# A nanobody against mannose-1-phosphate guanyltransferase beta

Target, mannose-1-phosphate guanyltransferase beta: MALYLSHVRQTSPERLAEGDSFVGNVLVDPSAKIGQGCRIGPSVVIGPNVIIEDGVCLSSSTVLRGARICSHAWVQSSIIGWQSIVGKWVRMESVSVLGEDVIIQDELYVNGARILPHKNITVSSPDPQIIM

Starting nanobody, numbered sequentially rather than by an antibody scheme: QVQLVESGGGLVQAGGSLRLSCAASGSISSDNMMGWYRQAPGKQRELVAAINSYGAIYYADSVKGRFTLSRDNAKNTVYLQMNSLKPEDTAVYYCNVFDYGNYWGQGTQVTVSS

Structure prediction before any mutation:
Amino acid sequence: MALYLSHVRQTSPERLAEGDSFVGNVLVDPSAKIGQGCRIGPSVVIGPNVIIEDGVCLSSSTVLRGARICSHAWVQSSIIGWQSIVGKWVRMESVSVLGEDVIIQDELYVNGARILPHKNITVSSPDPQIIM
Amino acid sequence: QVQLVESGGGLVQAGGSLRLSCAASGSISSDNMMGWYRQAPGKQRELVAAINSYGAIYYADSVKGRFTLSRDNAKNTVYLQMNSLKPEDTAVYYCNVFDYGNYWGQGTQVTVSS
Repeated sequence: MALYLSHVRQTSPERLAEGDSFVGNVLVDPSAKIGQGCRIGPSVVIGPNVIIEDGVCLSSSTVLRGARICSHAWVQSSIIGWQSIVGKWVRMESVSVLGEDVIIQDELYVNGARILPHKNITVSSPDPQIIM
Repeated sequence: QVQLVESGGGLVQAGGSLRLSCAASGSISSDNMMGWYRQAPGKQRELVAAINSYGAIYYADSVKGRFTLSRDNAKNTVYLQMNSLKPEDTAVYYCNVFDYGNYWGQGTQVTVSS
């Protein structure tokens, strides 16, 4: 991710996001919508039709097509799968949402999880694990 | 290639109920996310509720306990039962379906009078 974004900076710097909300190299698809008061970066890629609500913090993460990151979520070092929803005030660290259609409910802490498709996460997962 | 037809909107007094439905036609994958968004005048479109192909549901805080989302996979139809309506629920409600594409309905007006 960081190497790819460095390449984009050298060859097509106009593609990188600019503004007070962005830190370092961030690539945002033109169809994505980003709310107010966010802090995004470094090393973030945001895919098509993604919605980032107000007050979201993202770093070292990839947000795939159609995903929604709800208000005040804090996401670091994670991959958010297609069409997945990350609830309000969620804190995610080192999480791979490997499948699509995952729903992470509000106010949860998820650390080190690998989450299969279609899962509904209703309780915090503070210790690394695979959620099937 | 996917078309969404919303119905069920209208004018209702505060405390009343409405049921929205959205029928999807065309080629839809079995692994999709269906839901409802709303947009009040001068505000951004916001998520109301979404349901995945396995029946898991996300509700916005503002509608939890009052709105119920359900889907009929055989008919490719999603329903939003809206109870205990408040004036702040007034908005245009949009059906949304995500599979490989992102599809939106044309919107149906819901107006809640005080």

All structures and binding outcomes here are computed predictions, not measurements.

## 1. Where does changing binder Ala56 to Gln and Phe98 to Arg land relative to the starting design?

Far below it in predicted binding. Ala56 in CDR2 rests against target Asn120, and Phe98 in CDR3 lies on target Asn49, Gly66 and Gln83. The variant has no reliable pose. Gln may crowd its site, or charged Arg may replace the flat ring poorly. The start remains the working design.

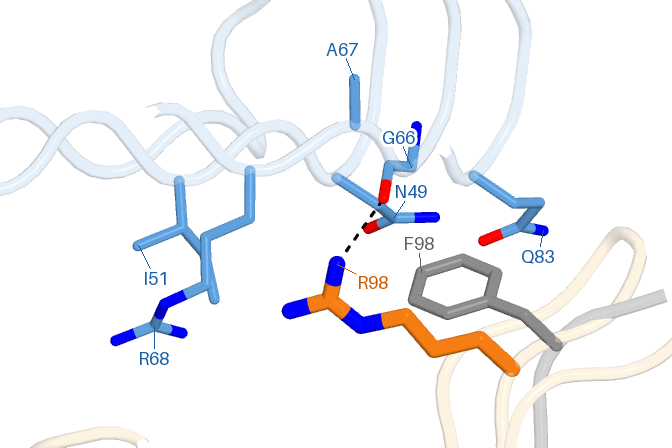
Phe98 to Arg near target Asn49, Gly66 and Gln83, with the old side chain gray, the new one orange and target residues blue. Here and below, any dashes link polar atoms that lie close in one sampled model; the text follows the consensus of the predictions, so the two can differ.

## 2. What does changing Asp31 to His and Asn52 to Lys do to affinity?

It sharply lowers predicted affinity. Asp31 in CDR1 touches target His118 and sits near the like-charged target Glu100. Asn52 in CDR2 hydrogen-bonds to the backbone of target Asp101 and His118. His would relieve the repulsion, but long Lys probably cannot reproduce those bonds. No convincing pose emerges to settle this.

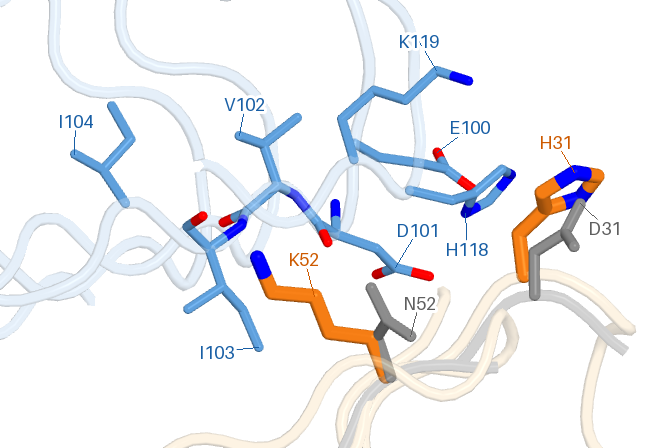
Asn52 to Lys and Asp31 to His, overlaid on the earlier pose, near target Glu100, Asp101 and His118.

## 3. What is the call on Met33 to Leu: keep, cut or indifferent?

Cut; predicted binding worsens greatly. Met33 in CDR1 nestles against target Asp101 and Ile103, whereas Leu leaves the binder's placement uncertain. Both are hydrophobic, so this spot probably needs methionine's flexible, unbranched shape.

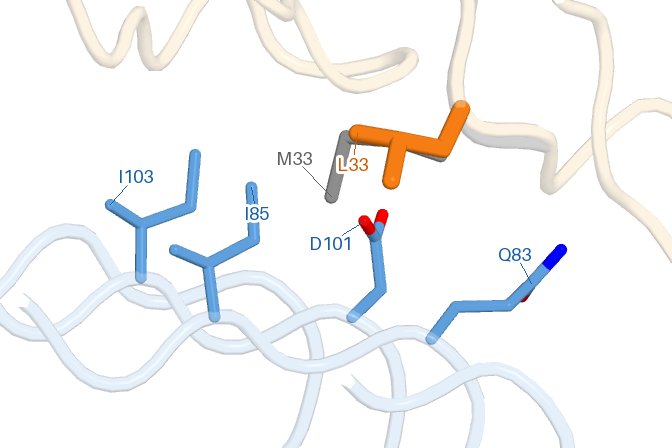
Met33 to Leu beside target Ile85, Asp101 and Ile103.

## 4. Would Tyr58 to Phe with Phe98 to Tyr strengthen the binder's grip?

No, the modelled grip is much weaker, with no dependable pose. Tyr58 in CDR2 covers target Cys70, Ile85, Gly87 and Ile103 and hydrogen-bonds to target Asp106. Phe lacks the hydroxyl for that bond, while Tyr98 brings an extra one toward target Gly66. Either could be responsible.

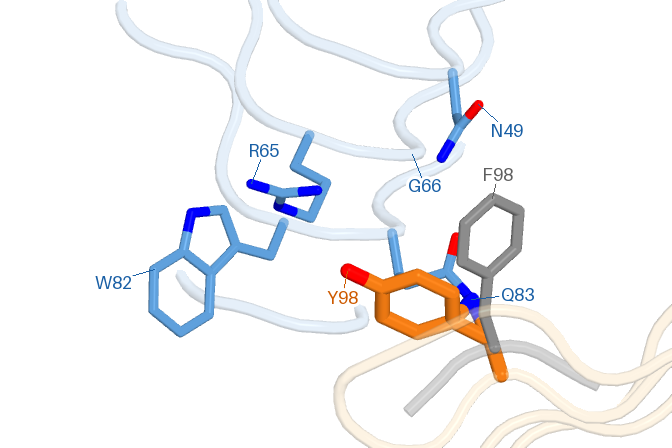
Phe98 to Tyr near target Asn49, Gly66 and Gln83.

## 5. Does Ile57 to Met with Tyr100 to Trp improve affinity?

No, predicted affinity drops steeply. Ile57 in CDR2 bonds to target Gln105, and Tyr100 in CDR3 to target Arg65, both through backbone hydrogen bonds. New side chains could in principle preserve these, so the contacts do not explain why the variant finds no clear pose.

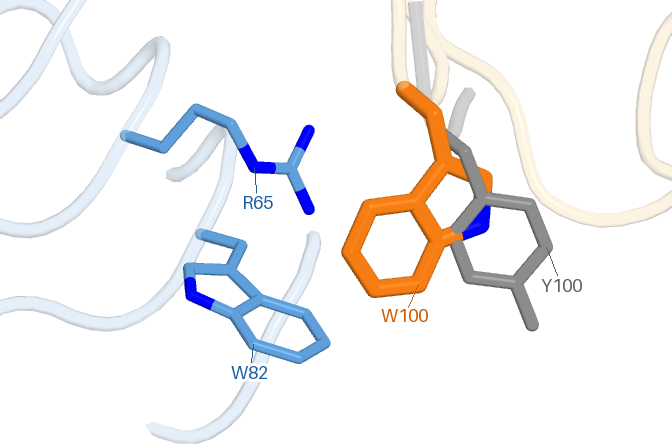
Tyr100 to Trp beside target Arg65 and Trp82.

## 6. Is the variant with Asp31 to Tyr and Asp99 to Glu better, worse or the same?

Better in predicted binding, and it becomes the working design. Tyr31 keeps the contact with target His118 without putting a negative charge beside target Glu100. In CDR3, Asp99's backbone hydrogen bonds to target Arg65 and Gln83 disappear, and Glu99 makes no lasting contact.

Elsewhere, binder Met33 gains a backbone hydrogen bond to Gln83, Tyr37 meets target Arg68, and Tyr100 leans on Arg65. Charge relief and a resettling of the loops may both contribute.

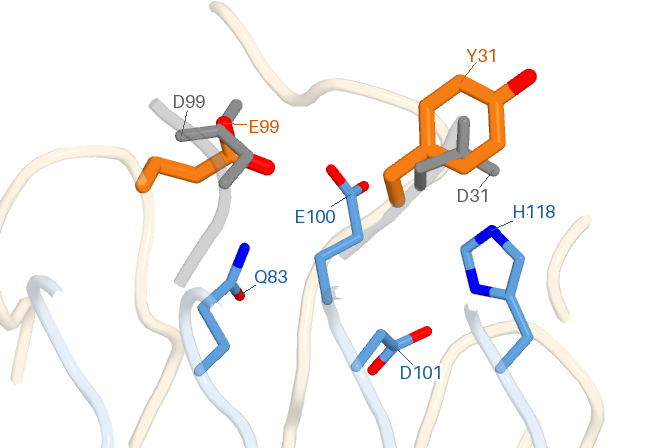
Asp31 to Tyr and Asp99 to Glu near target Gln83, Glu100 and His118.

## 7. Where does Ala56 to Glu with Asn102 to Lys land relative to the working design?

Far below it in predicted binding, without a trustworthy pose. Ala56 sits against target Asn120, while Asn102 in CDR3 only grazes target Asn49. Both replacements add length and charge beside neutral partners, which may be unwelcome at either site.

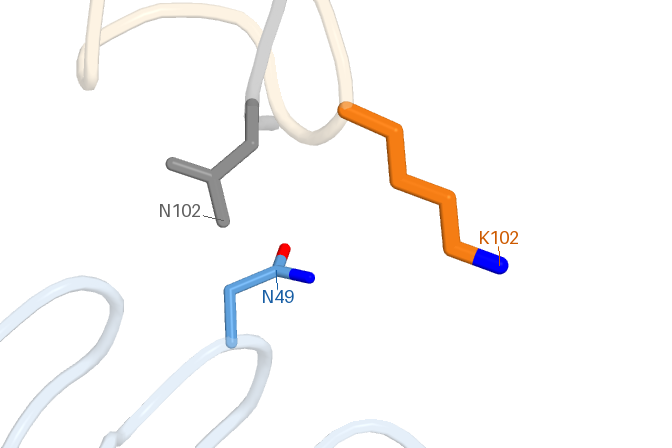
Asn102 to Lys, overlaid on the earlier pose, near target Asn49.

## 8. What does Ala56 to Gly with Tyr58 to Lys do to affinity?

It lowers predicted affinity greatly, and the binder cannot be placed reliably. Gly removes the methyl group beside target Asn120. Lys could pair with target Asp106, but probably cannot cover target Ile85 and Ile103 as Tyr58's ring does.

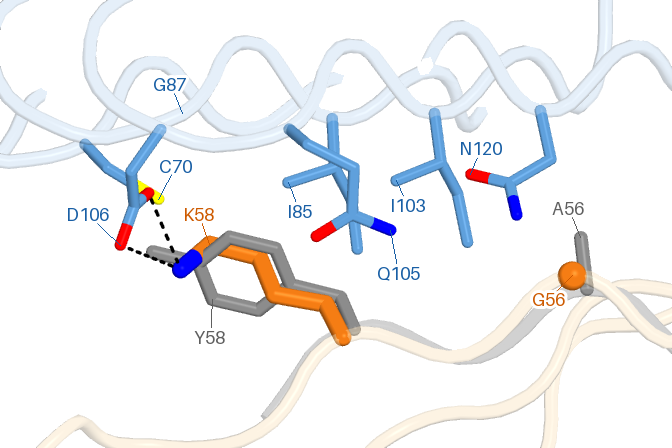
Tyr58 to Lys and Ala56 to Gly near target Ile85, Ile103, Asp106 and Asn120.

## 9. Should Glu99 to Asp be kept or cut?

Cut; predicted binding is far worse, with no settled pose. Since Glu99 has no stable target contact, its benefit is probably indirect, perhaps through the shape of CDR3. This variant is the start with only Tyr31 added, so Tyr31 alone does not account for the gain in trial 6.

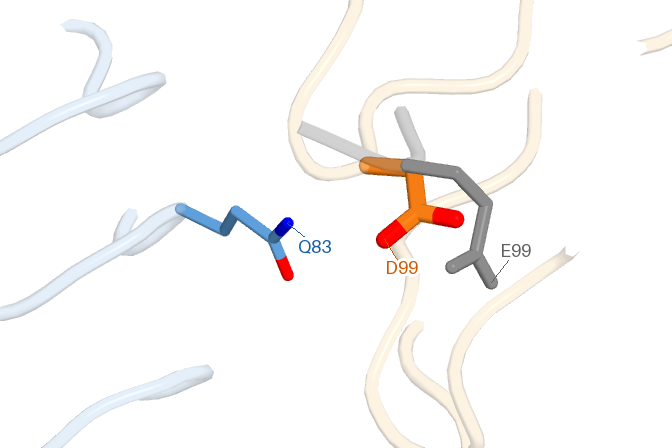
Glu99 to Asp near target Gln83.

## 10. Would Ala56 to Arg with Phe98 to Val tighten the grip?

No, the predicted grip weakens greatly and the pose is uncertain. Val offers much less surface than Phe98, which now spans target Asn49, Arg65, Gly66 and Gln83. Arg may also be too bulky beside target Asn120. The two effects cannot be separated.

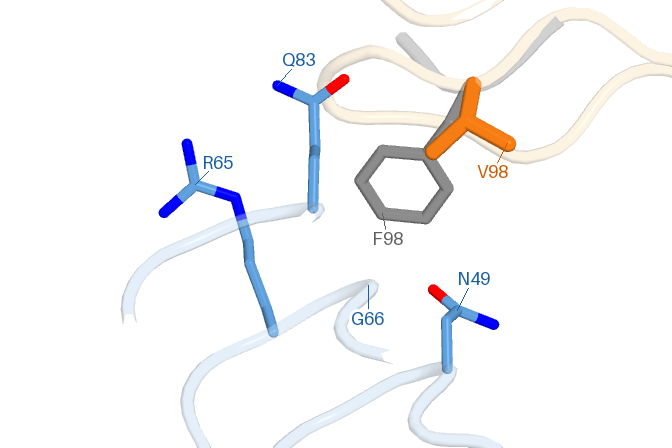
Phe98 to Val, overlaid on the earlier pose, near target Asn49, Arg65, Gly66 and Gln83.

## 11. Does affinity improve with Tyr58 to Asp and Tyr100 to Phe?

No, computed affinity falls a long way, and no credible pose remains. Asp58 would trade broad ring contact for a negative charge near target Asp106, a likely penalty. Phe100 retains a ring that could lie against target Arg65, so it looks milder, though it is untested alone.

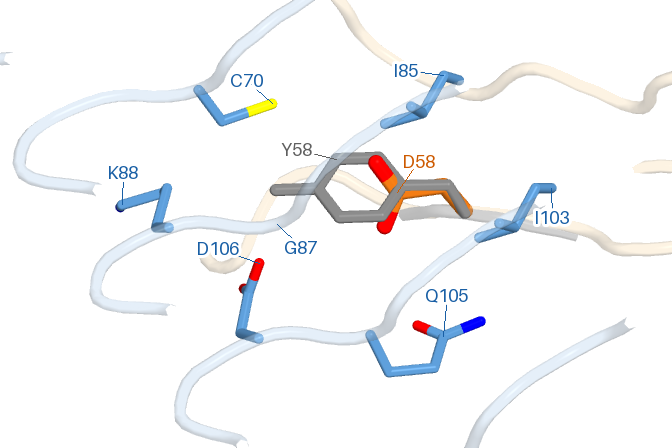
Tyr58 to Asp, overlaid on the earlier pose, near target Ile85, Ile103 and Asp106.

## 12. Is Ser53 to Pro with Tyr100 to Asp better, worse or the same for binding?

Worse, by prediction. Ser53 in CDR2 hydrogen-bonds to target Asp101 and His118. Pro, which has neither a hydroxyl nor a backbone NH, merely brushes Asp101. Asp100 hardly reaches target Arg65 despite their opposite charges, whereas Tyr lay against it.

Binder Met33 also loses its hold on target Gln83 and Ile85, and Asn52 no longer presses against Asp101, suggesting a wider loosening.

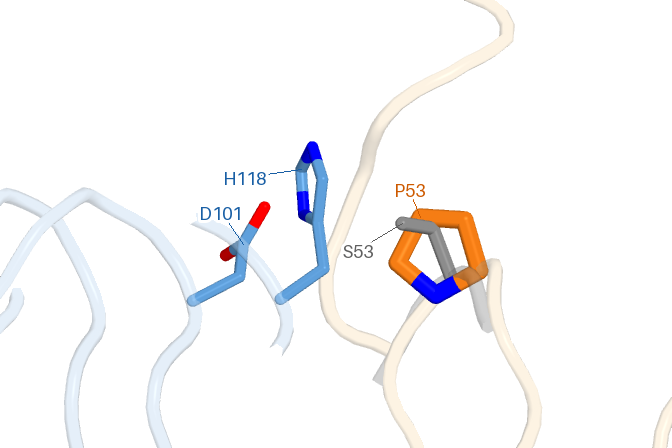
Ser53 to Pro beside target Asp101 and His118.

## 13. Where does Tyr54 to Ala land relative to the working design?

Above it in predicted binding, so Ala54 is carried forward. Tyr54 in CDR2 rests on target His118, which Ala scarcely reaches, and binder Tyr37 loses contact with target Arg68. These losses do not explain the gain, though they suggest the large ring is dispensable.

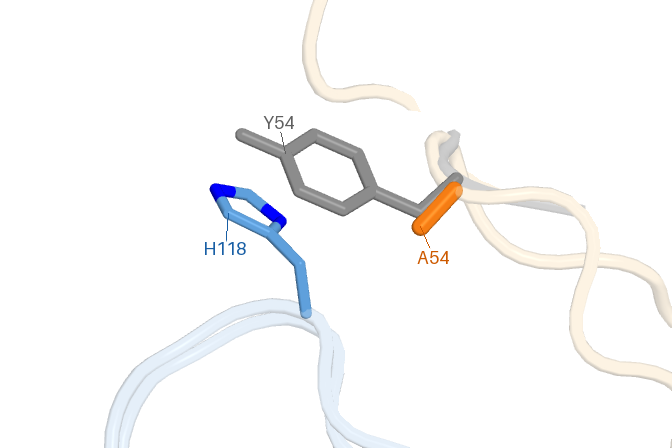
Tyr54 to Ala beside target His118.

## 14. What does Ala54 to His with Ile57 to Thr do to affinity?

It raises predicted affinity, and both changes join the working design. His54 restores contact with target His118 using a smaller ring than Tyr. Thr57 keeps the backbone bond to target Gln105 with a more polar side chain, and binder Asn52 gains a hydrogen bond to the His118 backbone. A snugger CDR2 is plausible, but neither change can claim the credit alone.

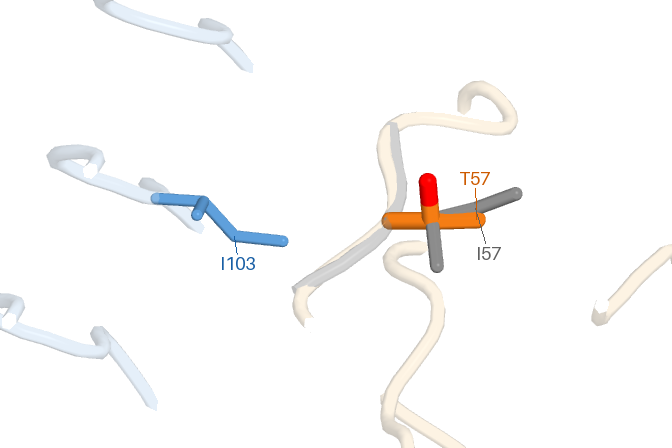
Ile57 to Thr near target Ile103.

## 15. What is the call on Glu99 to Asp in this working design?

Cut; predicted binding is much worse. Unlike Glu, Asp99 makes a backbone hydrogen bond to target Arg65. Binder Phe98 gains a backbone bond to target Gln83, while Met33 loses its own. Added CDR3 bonds apparently fail to compensate for the disturbance at CDR1.

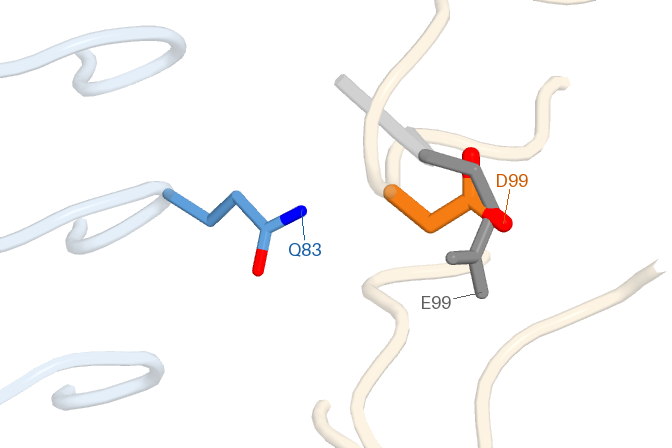
Glu99 to Asp near target Gln83.

## What does this target want from a binder?

The best design comes from trial 14. It carries Tyr31, His54, Thr57 and Glu99, and is predicted to bind far better than the start, with a confidently modelled interface.

Final sequence: QVQLVESGGGLVQAGGSLRLSCAASGSISSYNMMGWYRQAPGKQRELVAAINSHGATYYADSVKGRFTLSRDNAKNTVYLQMNSLKPEDTAVYYCNVFEYGNYWGQGTQVTVSS

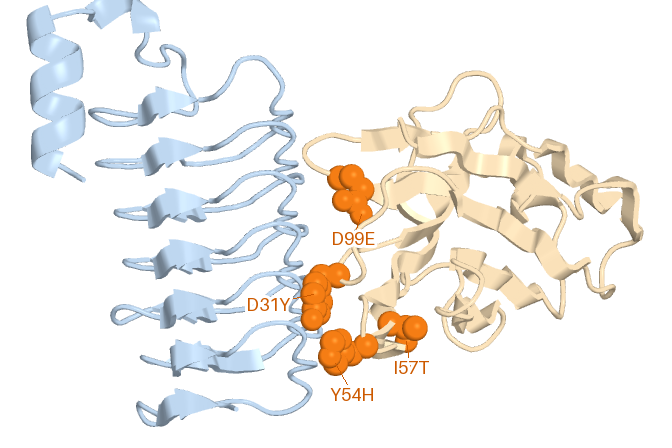
The final complex, with the target pale blue, the binder pale orange and side chains that differ from the start as orange spheres.

The predictions favor flexible Met33 against target Gln83, Ile85 and Asp101, and short hydrogen-bonding Asn52 and Ser53 at target Asp101 and His118. Tyr31 and His54 flank His118, with small Ala56 beside target Asn120 and Thr57 bonding to target Gln105. Tyr58 supplies a ring for target Ile85 and Ile103 and a hydrogen bond to target Asp106.

In CDR3, they favor Phe98 over target Asn49 and Gly66, Tyr100 against target Arg65, and Glu99 despite its lack of steady contact. In the framework, Tyr37 and Leu47 meet target Arg68, while Asp61 and Lys64 form salt bridges with target Lys88 and Asp106, respectively.

The clearest changes to avoid, by these predictions, are Leu33 and a return to Asp99, and Tyr54 fares worse than Ala. Replacing binder residues 52, 53, 56, 58, 98 or 100 also looks risky, though that evidence comes entirely from paired changes.